The target is the 26 kDa cytochrome c3 from Desulfomicrobium norvegicum.

Target sequence: ETFEIPESVTMSPKQFEGYTPKKGDVTFNHASHMDIACQQCHHTVPDTYTIESCMTEGCHDNIKERTEISSVYRTFHTTKDSEKSCVGCHRELKRQGPSDAPLACNSCHVQ

Starting minibinder: GKKMPKEAFIRADKLHKADPKMPAKEIYAEVKRRVKEKGLLSKKNLKFFRRQVFLFLRQQYGLRQ

Co-folded model of the target and the binder:
Amino acid sequence: ETFEIPESVTMSPKQFEGYTPKKGDVTFNHASHMDIACQQCHHTVPDTYTIESCMTEGCHDNIKERTEISSVYRTFHTTKDSEKSCVGCHRELKRQGPSDAPLACNSCHVQ
Amino acid sequence: GKKMPKEAFIRADKLHKADPKMPAKEIYAEVKRRVKEKGLLSKKNLKFFRRQVFLFLRQQYGLRQ
């Protein structure tokens, strides 16, 4: 079995039936993250040798709560040091020096 | 797009757990041999594959290349 690595992925909670997102989709680019270990984002790799969407049913699929570990919002926006997210990592890069990694809401979300 | 064999993670993890003193270079060589034996490694993915195996070992076990 081989994991396919798409060059870009559109991430949207539109996949959740009946949910109307307040922000646009986010396009994630693997090409700009190729020097990061797979498991740094795909945290199930060392335990089960699997790679799945973050929003897979039974994982981060909670669109109702923002503070739960199962929260879609928290998964992408947490700044806790013990958790990985887009915002957390990009914020840390900016703290360490000049960085082009997006942080503003509309720098990630399509308007 | 790039491809990453699942066997790479399985084999690297098992080798380290079986012999925690095995150097990262030796783990990589055996992982590469196994993945090639299964027909899962193409020439165009080799550079990415190598990088990800060493990154896995570094992050999970602190092993230096």

Every structure and outcome here is a model's prediction, not a laboratory measurement.

The first candidate was Q59→L, in the binder's third helix, where the glutamine lay against the target's Q39 and Q40. It was predicted to perform on par with the starting design, which stayed on as the template, the best design so far. Leucine touched the same residues, suggesting that a greasier side chain had little to add.

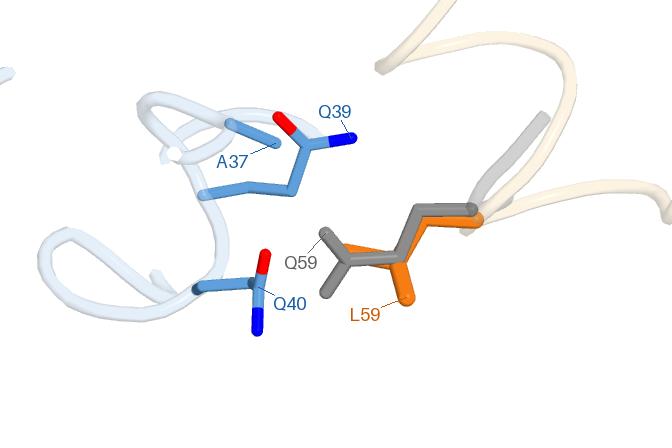
Q59→L near target A37, Q39 and Q40, with the old side chain in gray, the new one in orange and target residues in blue. Only one of the repeated predictions is pictured each time, with dashes for its possible hydrogen bonds; the text follows the consensus of the predictions, so the two can differ.

P5→V replaced a proline in the binder's strand that only grazed target E1 and T2. The swap was predicted to leave a far poorer binder than the template, and the complex could not be modelled reliably. Such light contacts don't explain the loss, though proline's rigid ring may have held the backbone in shape.

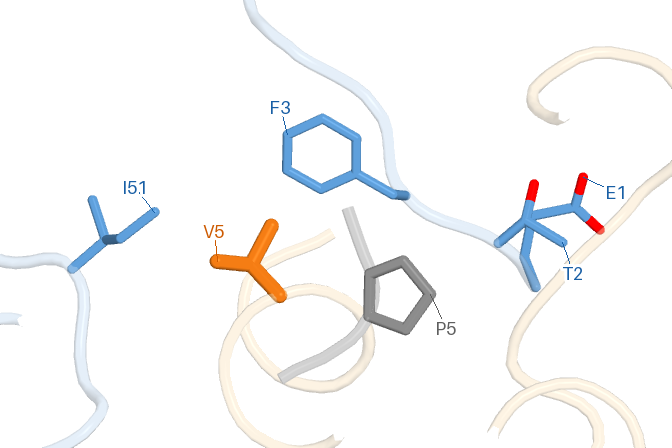
P5→V beside target E1, T2 and F3.

Q52→W changed a third-helix glutamine that hydrogen-bonded to the backbone of target M34, I36 and C38 and rested against C38. It lost heavily to the template on predicted affinity. No dependable binding arrangement emerged, probably because a bulky indole cannot reproduce the bonds of an amide that both donates and accepts them.

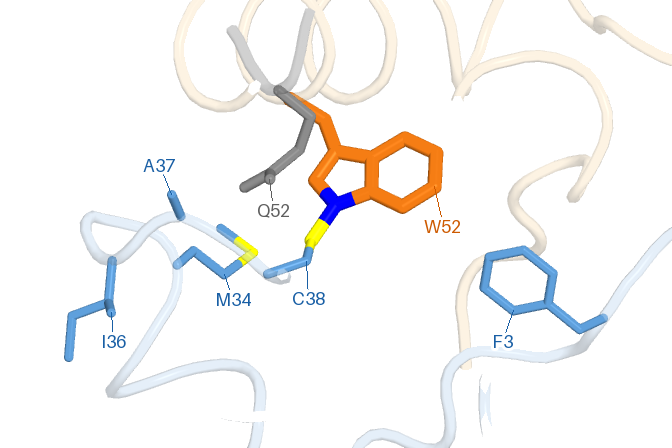
Q52→W among target F3, M34, I36, A37 and C38.

Q52→I exchanged the same backbone-binding glutamine for a compact hydrophobic residue. This candidate was expected to bind far less tightly than the template. Its placement was also uncertain, which pointed to missing hydrogen bonds rather than bulk alone.

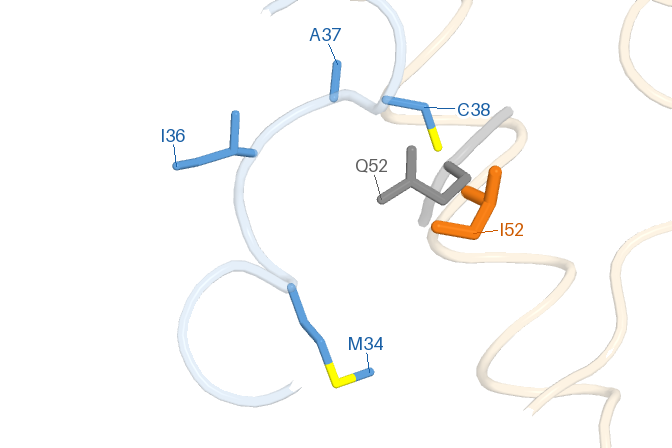
Q52→I with target M34, I36, A37 and C38.

F56→Y added a hydroxyl to a third-helix ring that leaned on target Q39 and P46. In the prediction it performed better than the template, and took its place. Tyrosine kept both contacts, while binder Q60 gained a hydrogen bond to target Q39 and binder F9 reached target Y49. The hydroxyl may suit this partly polar surface while preserving the ring's fit.

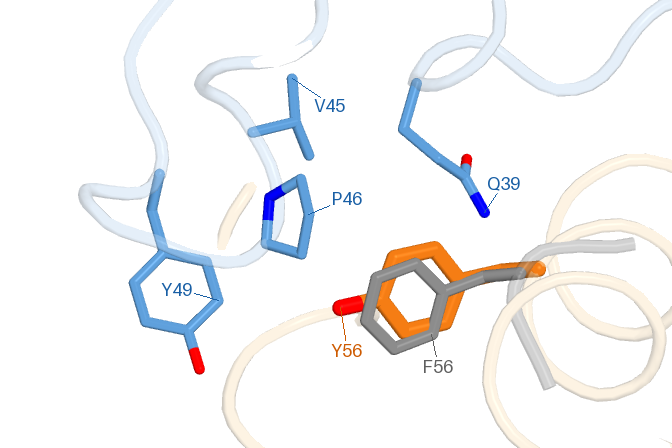
F56→Y facing target Q39, V45, P46 and Y49.

Q52→Y put a ring with its own hydroxyl in place of the glutamine bonded to target M34, I36 and C38. It was predicted to make the binder much poorer than the template. Tyrosine touched M34 and bonded to its backbone, but the bonds to I36 and C38 vanished. A hydroxyl apparently could not stand in for the amide.

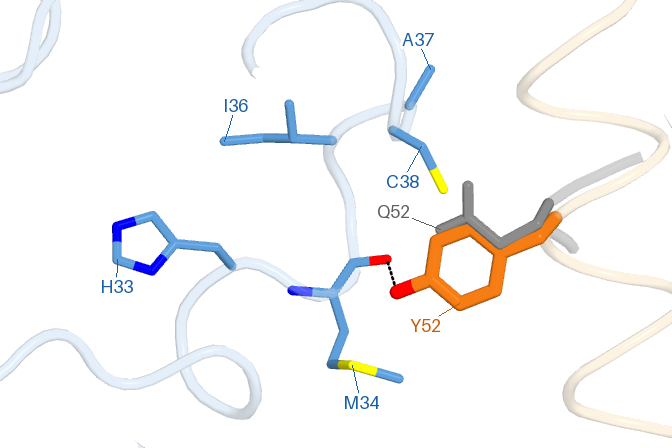
Q52→Y alongside target H33, M34, I36, A37 and C38.

V35→L enlarged a residue in the binder's second helix that had no consistent contact with the target. The candidate lost to the template on computed affinity. Leucine did not engage the target either, so the contacts offer no explanation; it may have disturbed the binder's own packing.

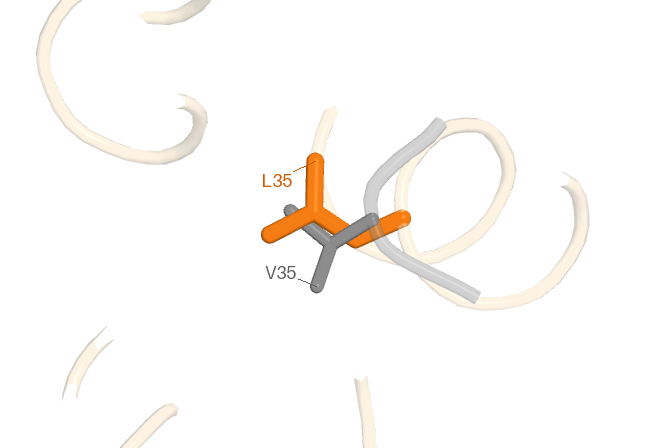
V35→L, with no target residue near enough to be drawn.

K2→V altered a binder loop residue that touched target I5 and M34 and shared a backbone hydrogen bond with I5. It was predicted to bind slightly more tightly and became the template. Valine preserved those interactions, while the hydrogen bond to target Q39 passed from binder Q60 to Q59. A small nonpolar side chain plausibly suits isoleucine and methionine neighbours better than a charged one.

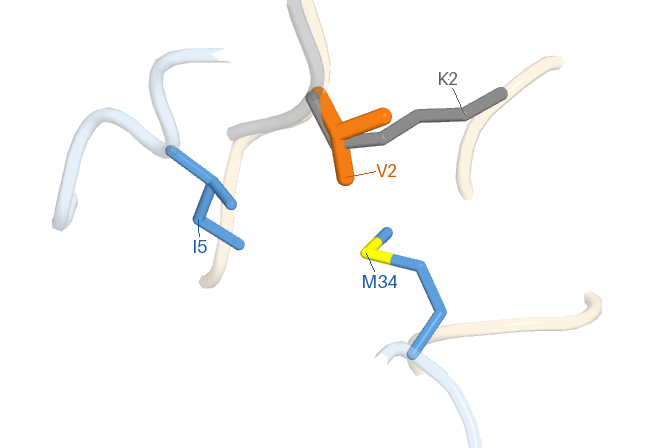
K2→V next to target I5 and M34.

Y56→R traded the binder's ring against target Q39 and P46 for a flexible, positively charged chain. As modelled, it performed far worse than the template. The binder found no trustworthy position, perhaps because it needed an aromatic face against the target's proline.

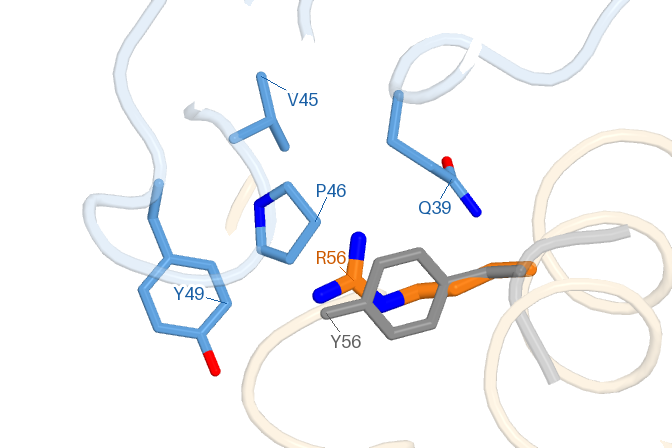
Y56→R near target Q39, V45, P46 and Y49.

Y56→W offered a larger ring where tyrosine met target Q39 and P46. The prediction was a poorer binder than the template. Tryptophan kept those contacts and reached target V45 and Y49, but binder F9 lost touch with target C38 and V45. The bigger ring may have gained ground at its neighbour's expense.

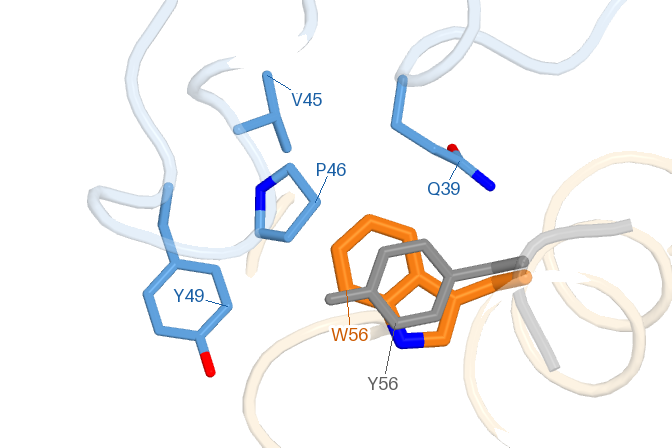
Y56→W with target Q39, V45, P46 and Y49.

K3→T removed a lysine in the binder's strand that lay along target E4 and formed a salt bridge with it. This candidate won narrowly on predicted affinity and was carried forward as the template. Threonine only brushed the target, so direct contacts don't account for the gain. Its preference for strands may have outweighed the salt bridge.

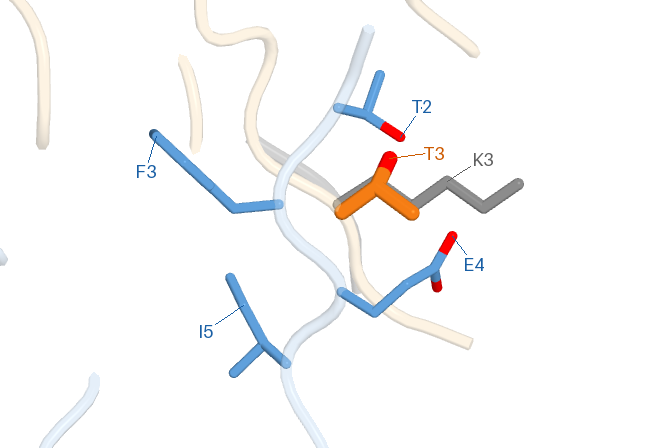
K3→T across from target T2, F3, E4 and I5.

Y56→W was then tried on the template carrying T3, again replacing the tyrosine against target Q39 and P46. It was expected to bind about as tightly as the template, and tyrosine stayed. Tryptophan again reached target V45 and Y49 while binder F9 let go of target C38 and V45, so the wider reach seemed to bring no net benefit.

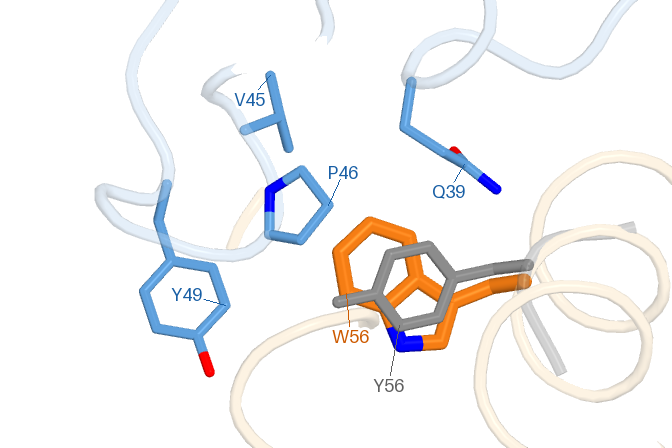
Y56→W in the T3 binder, near target Q39, V45, P46 and Y49.

F48→I shrank a third-helix residue that spanned target I5 and M34. Its computed performance fell below the template's. Isoleucine touched only M34, and binder V2 lost its own contact with that methionine. The phenyl ring was probably needed to cover this hydrophobic patch.

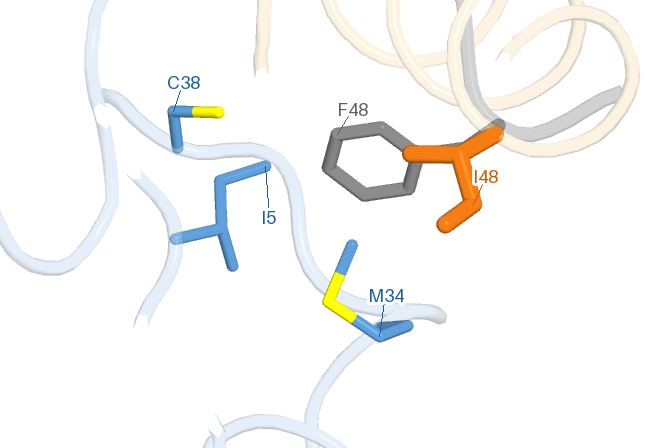
F48→I beside target I5, M34 and C38.

L40→N placed a polar amide in a binder loop, where leucine rested on target T2. The swap was predicted to weaken binding relative to the template. Asparagine still met T2, although binder Q59 lost its hydrogen bond to target Q39 amid other shifts. The cause is unclear, but leucine may have supported the loop better.

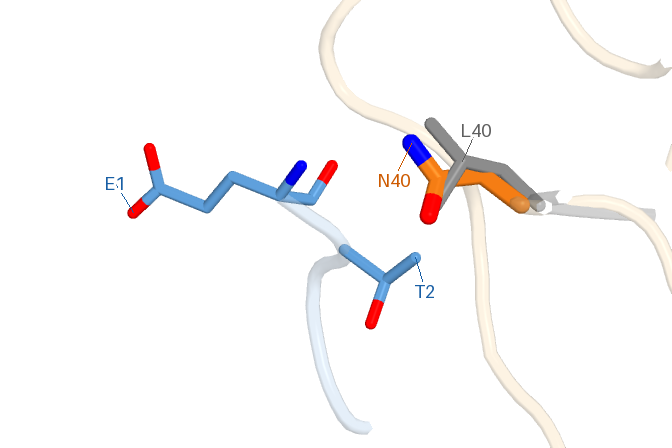
L40→N near target E1 and T2.

M4→L changed a binder strand residue whose backbone hydrogen-bonded to that of target F3. It lost to the template on modelled affinity. Leucine kept the bond and added contact with F3, but binder V2, K6 and F9 lost packing against target M34, Y49 and C38, respectively. Its branched shape may have nudged the surrounding interface out of position.

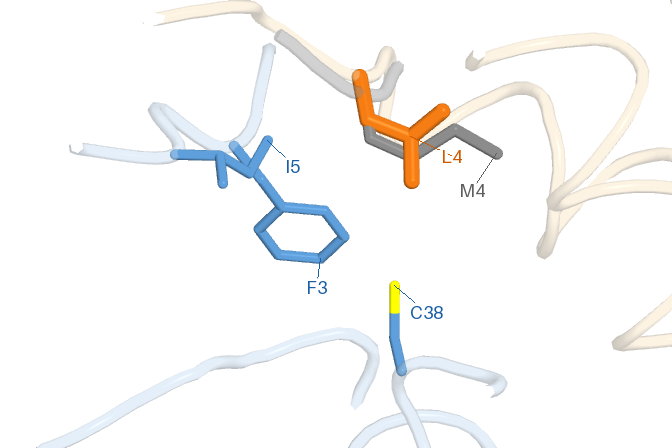
M4→L with target F3, I5 and C38.

The best design overall carried F56→Y, K2→V and K3→T. It was predicted to bind far better than the starting design, with moderate confidence in the modelled interface.

Final sequence: GVTMPKEAFIRADKLHKADPKMPAKEIYAEVKRRVKEKGLLSKKNLKFFRRQVFLYLRQQYGLRQ

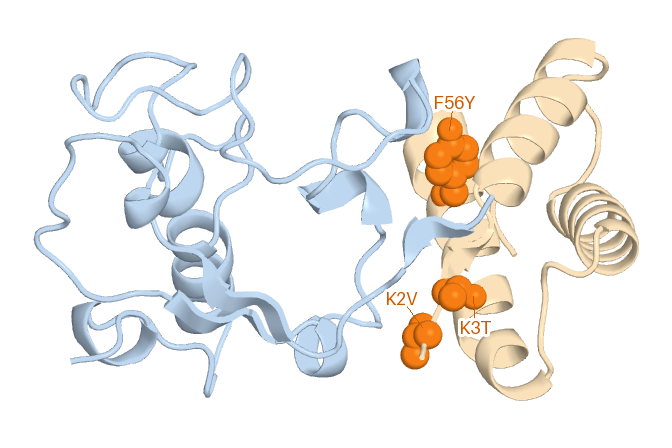
The final complex, with the target in pale blue, the binder in pale orange and the side chains of binder V2, T3 and Y56 as orange spheres.

For this target, the predictions favor a binder that hydrogen-bonds to exposed backbone. Binder positions 2, 4 and 6 paired with the main chain of target I5, F3 and E1, and glutamine at 52 held that of target M34, I36 and C38. Around these bonds, they favor aromatic rings of moderate size: tyrosine at 56 against target Q39 and P46, and phenylalanine at 48 across target I5 and M34. Valine at 2 and threonine at 3 each had a slight edge over lysine, while 59 accepted glutamine or leucine. Binder F9, I10 and D13 gathered around target Y49, and binder R51 formed a salt bridge with target D35, though alternatives there went untested.

The predictions argue most strongly against replacing binder Q52, putting valine in place of P5 or putting arginine at 56. They also favor keeping binder M4, V35 and L40, and give no reason to seek extra contacts that cost neighbouring residues theirs.